Reshaping a minibinder for a halobacterial IclR-family regulator

We begin with an 84-residue helical minibinder that lays its first helix across a helical surface of its target, an IclR-family DNA-binding transcriptional regulator from Halobacteria. Every structure and binding effect here is inferred by computation, not observed in an experiment.

The target sequence is: MVATDIPAGTADNNRAETTVTSFRIIEALKSREYAGVTELAEELDLAKGTVHKHLNTLRELDYVIKEDHEYRLSLSFLGLGTAVRSRLPVYQEARQPLEKLTAATGEVASLMIPEHGYGIYVLRTYEGDHPDVNVNEGERLPLHATAGGKAILSYTPADERERILDVRGLPRLTENTITDRDALIDELRLVRDRRTSYDRAEYRENWHCIAQPITNEENRAIAAVTVSGPAERMEQKDSATDLASLVGSTVNSLQNRFYADY

The starting binder is: NSDDDQLLDFALILYALKQAIYELQKEGKSDDEIIEEGAKALKKAMKAFAGDVDKDALYAYLQEKTADDPRLSKIVNAVIERLR

A model of the two together, with the target as the first chain:
């Protein structure tokens, strides 16, 4: 999935194809613990000599480590990622409120930030015995099929939202994914009416999510707070309590931390 | 320690209390058992989520947020009285 998200080029005279090839290799290594030249060449449909040359260059630049005949990404990428994330104001305030949300619900709490027409989980909190957390921090998720993404789209200017949908489409991830644009717009109106977004297995089978947007002074979403977990557990919690109200209280705490210093 | 931080703590405590009551009702526990175990759950949640909690403000919040459900309201009021 991740390696196939690198866009195809349309402006050949302004595009460094060697950079594209390097990042295809980097993305393939991201999805593995390690890989050899032959594995990468076959996966990416590249000549072995090309793969080997890129890996040697990345190793010389300290972005790849070679052990015997296999390669893996180095901790140099962690430095880049940490620098990017540490500068996000909403991230700087998010850990404690999200840890409280996890402690109260027993489920996964997340902060999603929109970028390039995707939602990125920049922080996820969960208890060590949570049954299944398979989306890591830094992963890109479709906005139309996720509770956080729909919360963000609901508070995104219409012209920008339409451009995102034109570029990213509405791919089907499950039987429950909204794949009709008019149906999505209707759903986004409901999200705005209640300031709460639900994803009932729209992205992942048997996985439910609830979300609310964090908005700036122009009422534009800059992030979303989410709670997610196995469908049966999430349905029980929503039936037993007002989970949306708890998420809303968490959003309010974050917004006040973020904006309170004036 | 803004007002919204306190309201988050109150919401977390309310959530924990409602979950405990719901599970006890689902298990078929008597009202006396629900009140006894609910009081323990409330005390535990207060320790977990609020250090120096304004108990009068918390109890008023809990009563306000459960007022629309008569059975829950009765249990919550009894739980609060157990802790006083």
């Amino acid at each position: 999935m991740v390696a196939t998200d690198i866009p195809a080029g349309t402006a050949d005279n302004n595009r460094a194809e060697t950079t594209v090839t390097s990042f295809r290799i980097i993305e393939a290594l991201k999805s593995r613990e390690y890989a050899g030249v032959t594995e990468l060449a076959e996966e990416l449909d590249l000549a072995k000599g090309t793969v080997h040359k890129h890996l040697n260059t990345l190793r010389e630049l300290d972005y790849v480590i070679k052990e015997d005949h296999e390669y893996r990404l180095s901790l140099s990428f962690l430095g880049l990622g940490t620098a990017v994330r540490s500068r996000l104001p909403v991230y700087q305030e998010a850990r404690q409120p999200l840890e409280k949300l996890t402690a109260a619900t027993g489920e996964v709490a997340s902060l999603m930030i929109p970028e390039h027409g995707y939602g990125i989980y920049v922080l996820r909190t969960y208890e060590g015995d949570h049954p299944d957390v398979n989306v890591n921090e830094g992963e890109r998720l479709p906005l139309h099929a996720t509770a956080g993404g729909k919360a963000i789209l609901s508070y995104t200017p219409a012209d920008e939202r339409e451009r995102i949908l034109d570029v990213r489409g509405l791919p089907r991830l499950t039987e429950n994914t909204i794949t009709d644009r008019d149906a999505l717009i209707d759903e986004l109106r409901l999200v705005r009416d209640r300031r709460t977004s639900y994803d009932r297995a729209e992205y992942r089978e048997n996985w439910h999510c609830i979300a609310q947007p964090i908005t700036n002074e122009e009422n534009r979403a800059i992030a979303a707070v989410t709670v997610s977990g196995p469908a049966e557990r999430m349905e029980q919690k929503d039936s037993a309590t007002d989970l949306a109200s708890l998420v809303g209280s968490t959003v309010n705490s974050l917004q006040n931390r973020f904006y309170a210093d004036y | 320690n803004s007002d919204d931080d306190q309201l988050l703590d109150f919401a977390l405590i309310l959530y924990a209390l409602k979950q405990a009551i719901y599970e006890l009702q689902k298990e078929g526990k008597s009202d006396d058992e629900i009140i006894e175990e609910g009081a323990k759950a409330l005390k535990k949640a207060m320790k977990a989520f609020a250090g120096d909690v304004d108990k009068d403000a918390l109890y008023a919040y809990l009563q306000e947020k459960t007022a629309d459900d008569p059975r829950l309201s009765k249990i919550v009021n009894a739980v609060i009285e157990r802790l006083r």

Along the middle of that first helix, the binder's Leu8, Leu12 and Tyr15 rest on a strip of target that includes Pro97, Lys100, Ala104 and Leu246. Toward one end, binder Asp5 and Asp9 form salt bridges with target Arg257 and Lys100. Toward the other, binder Lys18 and Tyr22 meet target Thr241 and Ala240. Phe49 reaches over from the binder's second helix to cover target Ala103 and Ala104. Each step modifies the best design so far, which we call the parent.

The first step, L8F+A16V, ranks better than the start. Binder Phe8 keeps the leucine's contacts with target Pro97, Ser249, Thr250 and Ser253, and adds Lys100. Binder Val16 reaches target Ala104, where alanine had no lasting contact. Both changes plausibly bury more nonpolar surface, though we cannot divide the credit. This design becomes the parent.

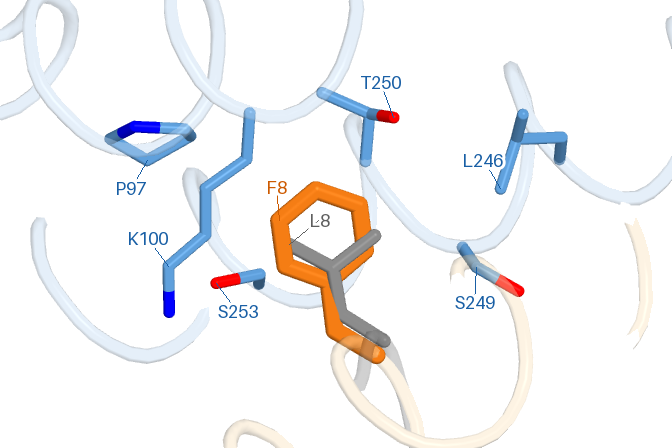
L8F, with the old side chain in gray, the new one in orange, and target residues including Pro97, Lys100 and Thr250 in blue. Dashes in these pictures mark polar contacts in a single prediction; the text goes by what most predictions agree on, which may be fewer bonds.

Next comes Q19W+A48Q, which outperforms the parent in silico. Binder Gln19 only grazes target Lys237 and Ala240, whereas tryptophan spreads over both and extends to Gln236 and Thr241. A broad ring can lie against the carbon atoms of even polar side chains, which may be why it suits this patch. Gln48, on the binder's second helix, just brushes target Ala103. Tryptophan looks the likelier contributor, but it is not tested alone, and both changes carry forward.

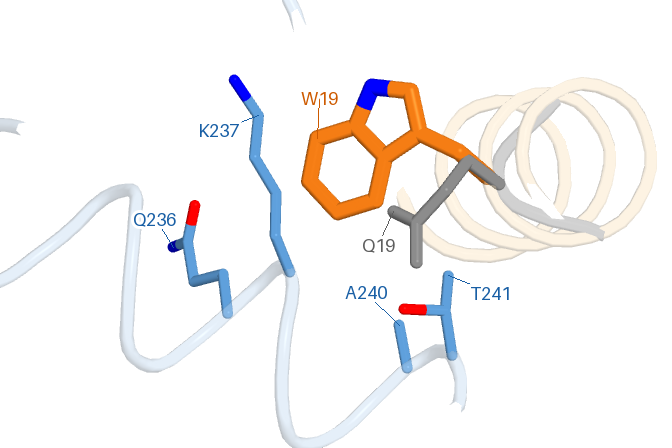
Q19W beside target Gln236, Lys237, Ala240 and Thr241.

Step three, D5V+A11Q+K18P+F49Y, ranks far worse. Binder Val5 gives up the salt bridge to target Arg257 and a hydrogen bond to Ser253. Binder Pro18 loses target Thr241, and since proline has no backbone amide hydrogen, it probably disturbs the main binding helix. Binder Leu12 also slips off target Ala104. There are new hydrogen bonds, from binder Gln11 to target Ser249 and from binder Tyr49 to the backbone of target Ala103 and Ala104, but they evidently do not make up the difference.

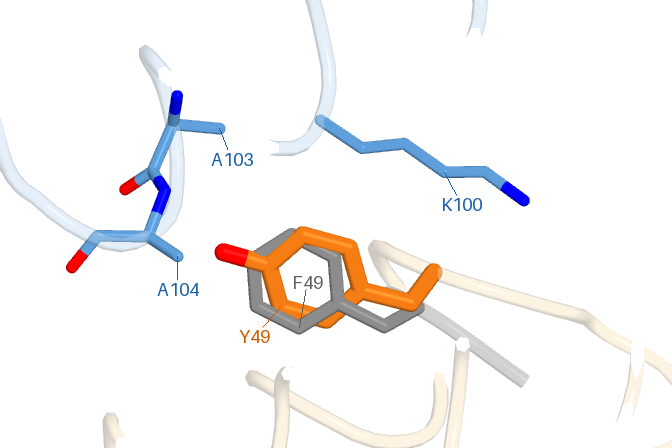
F49Y with target Lys100, Ala103 and Ala104.

With D9E+F49M, the design is predicted to bind worse than the parent. Binder Glu9 preserves the salt bridge to target Lys100. Binder Met49, however, fails to settle on the target, whereas the parent's phenylalanine covers target Lys100, Ala103 and Ala104. Once more, binder Leu12 parts from target Ala104. The likely reading is that a flexible chain is a poor substitute for a flat ring over these small residues.

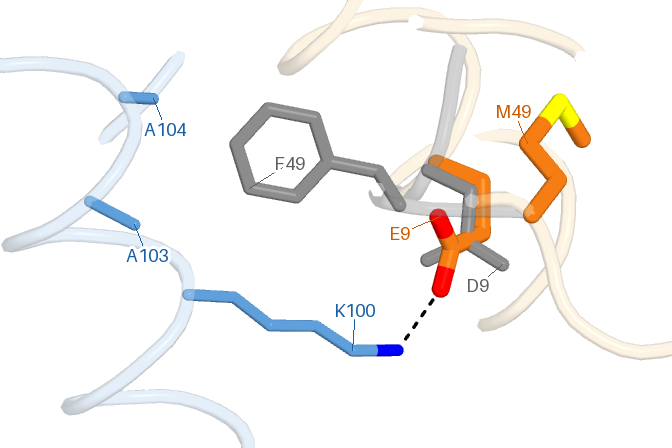
F49M and D9E near target Lys100, Ala103 and Ala104.

Step five is K18Y+Y22K, and it underperforms in silico by a wide margin. The binder's lysine and tyrosine trade places, yet position 18 still touches target Thr241 and position 22 still touches target Ala240. The contacts do not explain the drop, and the parent stays.

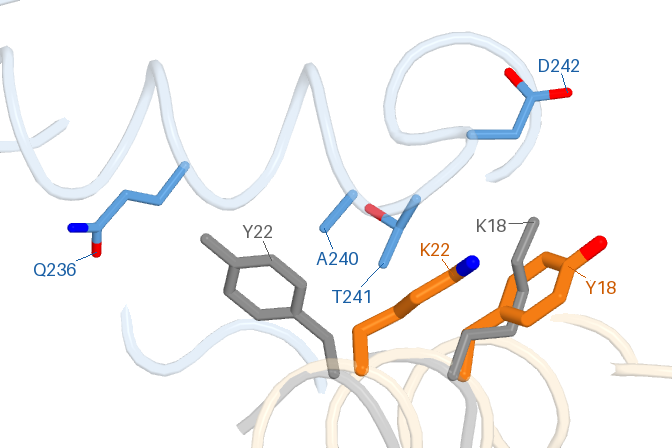
K18Y and Y22K with target Gln236, Ala240, Thr241 and Asp242.

Now take D3P+D4A+F10M+Y15H, which is predicted to bind better. Binder His15 keeps the tyrosine's neighbors, target Ala104, Thr105, Thr241, Leu243 and Leu246, and adds hydrogen bonds to Thr241 and the backbone of Ala104. Its compact ring, with nitrogens that can donate or accept, seems suited to this partly polar pocket. Binder Ala4 still touches target Asn256, without the aspartate's hydrogen bond, while binder positions 3 and 10 have no stable contact before or after. No single change is isolated, and all four enter the new parent.

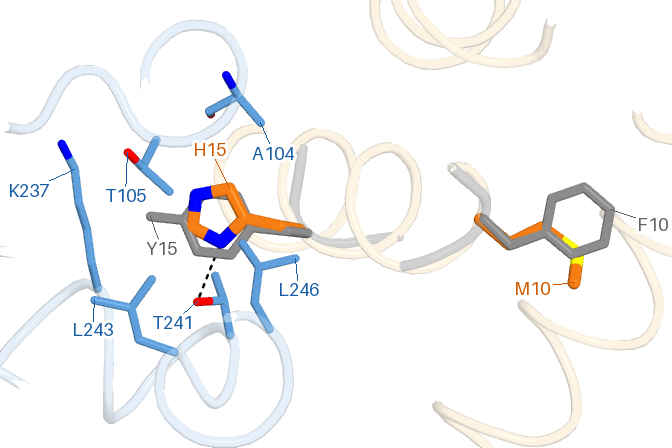
Y15H and F10M, with target residues including Ala104, Thr105, Thr241 and Leu246.

The seventh step, S2G+D5A+F8E+K18Y, ranks far below this parent. Binder Glu8 gains a hydrogen bond to target Ser253 but loses the ring's contacts with Pro97 and Lys100, and partly burying its charge is probably costly. Binder Gly2 drops a hydrogen bond to target Asn256, and binder Ala5 forfeits the polar links to target Ser253 and Arg257. Binder Tyr18 still meets target Thr241, though it has now appeared in two large setbacks.

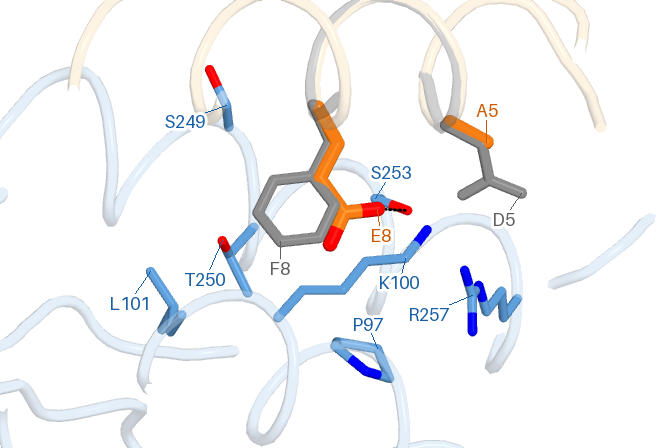
F8E and D5A among target residues including Pro97, Lys100, Ser253 and Arg257.

For L12Y+K18Q+W19L+Y22H, predicted binding is much worse. Binder Tyr12 hydrogen bonds to target Thr250 but leaves Ala104, and binder Gln18 adds a hydrogen bond to target Thr241. The smaller binder Leu19 loses target Gln236 and Ala240, and binder His22 loses Gln236 too. Unchanged binder residues also shift: Phe8 trades target Pro97 for Asn252, Ala4 leaves target Asn256, Asp5 loses its bond to target Ser253, and Lys26 gains one to target Gln236. Perhaps the helix is being reseated, with new hydrogen bonds failing to repay lost packing.

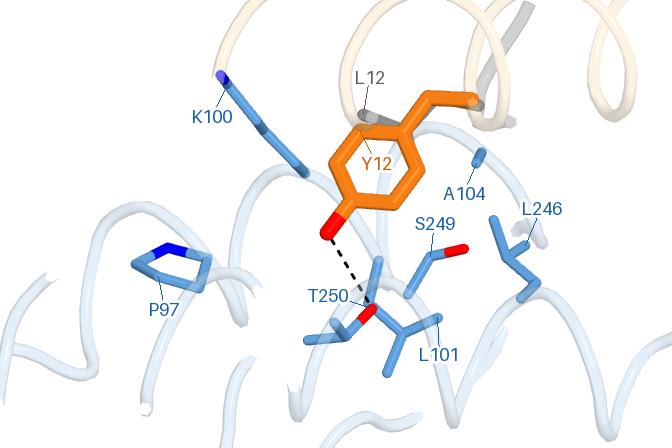
L12Y with target residues including Lys100, Ala104, Leu246 and Thr250.

Step nine, F8L+L12M+H15F+W19Q, underperforms heavily in silico. Two changes restore starting residues: binder Leu8 no longer reaches target Lys100, and binder Gln19 replaces the tryptophan's broad coverage with a hydrogen bond to target Gln236. Binder Met12 adds target Leu101, while binder Phe15 adds target Lys237 but cannot make the histidine's hydrogen bonds. Losing the rings at 8 and 19 is a plausible cause, consistent with the first two steps, although the other changes may contribute.

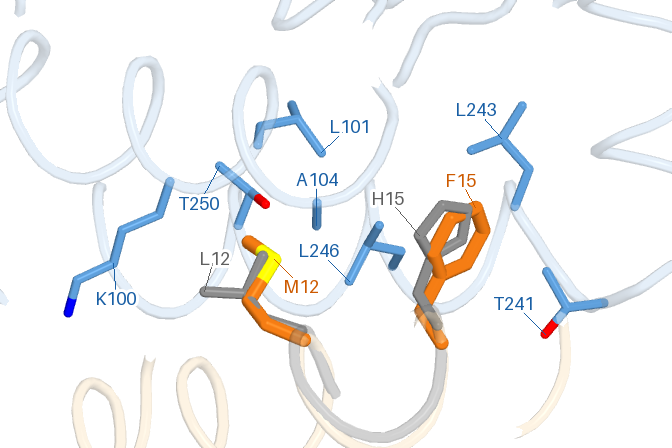
H15F and L12M with target residues including Leu101, Ala104, Thr241 and Leu246.

Then D5G+F8Y ranks about level with the parent. Binder Tyr8 retains the phenylalanine's packing and adds hydrogen bonds to target Thr250 and the backbone of Pro97. Binder Gly5 surrenders the bonds to target Ser253 and Arg257. Either gain and loss cancel or neither matters much. So Asp5 is not indispensable, and its loss need not explain steps three and seven. The parent is kept.

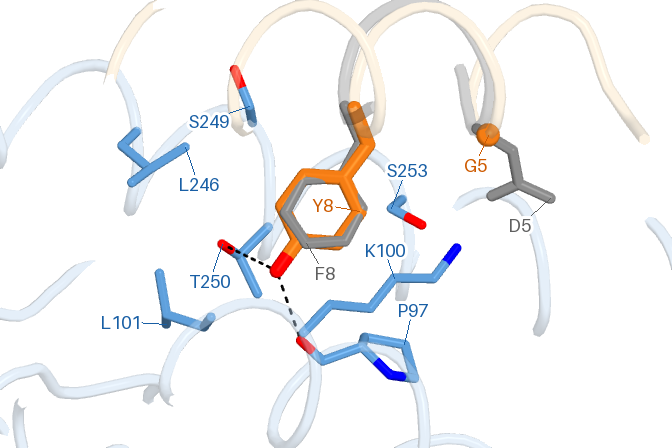
F8Y and D5G beside target residues including Pro97, Thr250 and Ser253.

Step eleven, I13V+A39G+K43R+V53I, leaves predicted binding essentially unchanged. These binder positions lie in the first helix, the second helix and a loop, and none holds a contact with the target in either form. That probably explains the tolerance, and none of the changes is adopted.

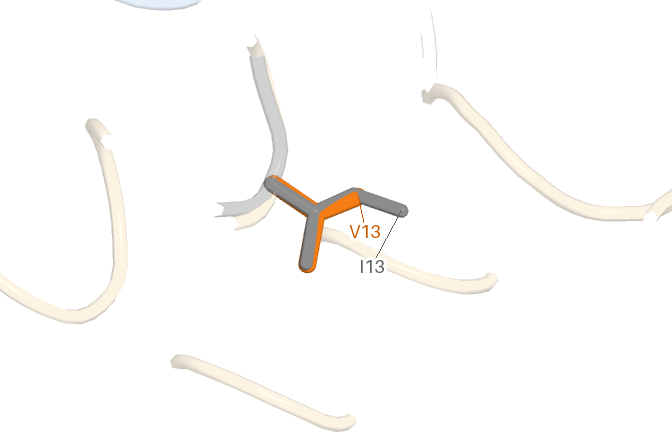
I13V, with no target residue near enough to be drawn.

With A4S+I13V+H15F+E36K, the design performs much like the parent in silico and does not replace it. Binder Ser4 hydrogen bonds to target Asn256, while binder Val13 and Lys36 stay off the interface. Binder Phe15 again fills its pocket and reaches target Lys237, without hydrogen bonds. Elsewhere, binder Phe8 gains target Leu246, and binder Tyr22 loses target Gln236. Unless something here compensates, the histidine's hydrogen bonds are dispensable, and H15F is unlikely to be the main cause of the fall in step nine.

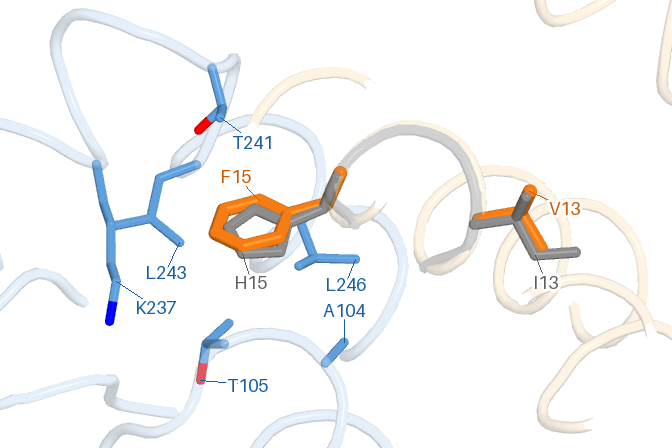
H15F and I13V, with target residues including Ala104, Lys237, Thr241 and Leu243.

The pair A4Y+K26R ranks about the same as the parent, which stays. Binder Tyr4 extends from target Asn256 to Asn252, and binder Arg26, like the lysine, only skims target Gln236. Extra bulk at these edges appears to buy little.

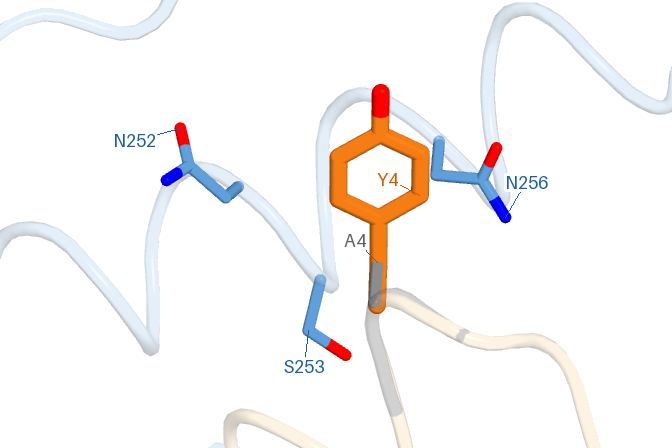
A4Y next to target Asn252, Ser253 and Asn256.

Step fourteen, Y61F+S73G, makes no appreciable difference to the ranking. The changes sit in the binder's third and fourth helices, neither position engages the target before or after, and the parent is retained.

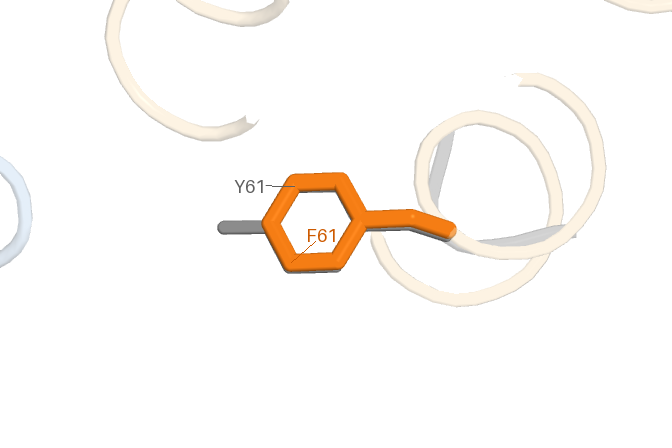
Y61F, with no target residue close enough to show.

The best design overall is therefore the one from step six. It carries D3P+D4A+L8F+F10M+Y15H+A16V+Q19W+A48Q, ranks far better than the start, and has a confidently predicted interface.

Its sequence is: NSPADQLFDMALILHVLKWAIYELQKEGKSDDEIIEEGAKALKKAMKQFAGDVDKDALYAYLQEKTADDPRLSKIVNAVIERLR

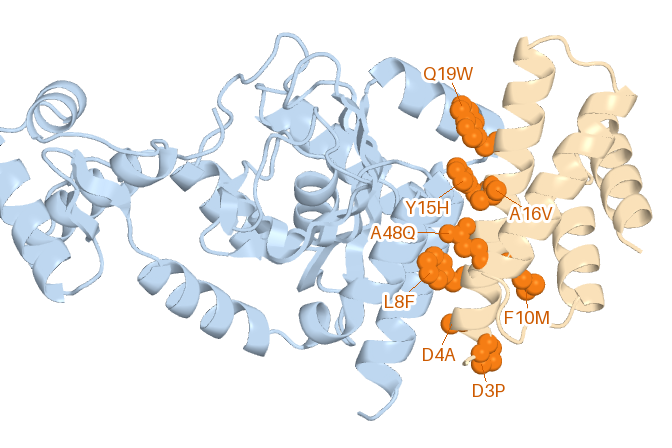
The whole final complex, with the target in pale blue, the binder in pale orange, and side chains that differ from the start as orange spheres.

So what does this target want from a binder? The predictions favor an unbroken first helix with a largely aromatic, nonpolar face. That means phenylalanine, or perhaps tyrosine, at binder position 8 against target Pro97 and Lys100, and tryptophan at 19 across target Gln236, Lys237, Ala240 and Thr241. Between them, binder Leu12 and Val16 cover target Ala104, and position 15 takes a ring, with histidine in the best design and phenylalanine apparently tolerated. Binder Phe49 completes the patch from the second helix. Around this core, the favored binder keeps Lys18, Tyr22 and an acid at 9 facing target Lys100, while position 4 and the tested sites away from the interface look permissive.

The predictions disfavor designs with proline in the middle of the binding helix, a charge at 8, tyrosine at 12, smaller residues at 19, methionine at 49, or the residues at 18 and 22 swapped, though each warning comes from changes made in combination. Above all, they favor preserving broad packing over trading it for additional hydrogen bonds.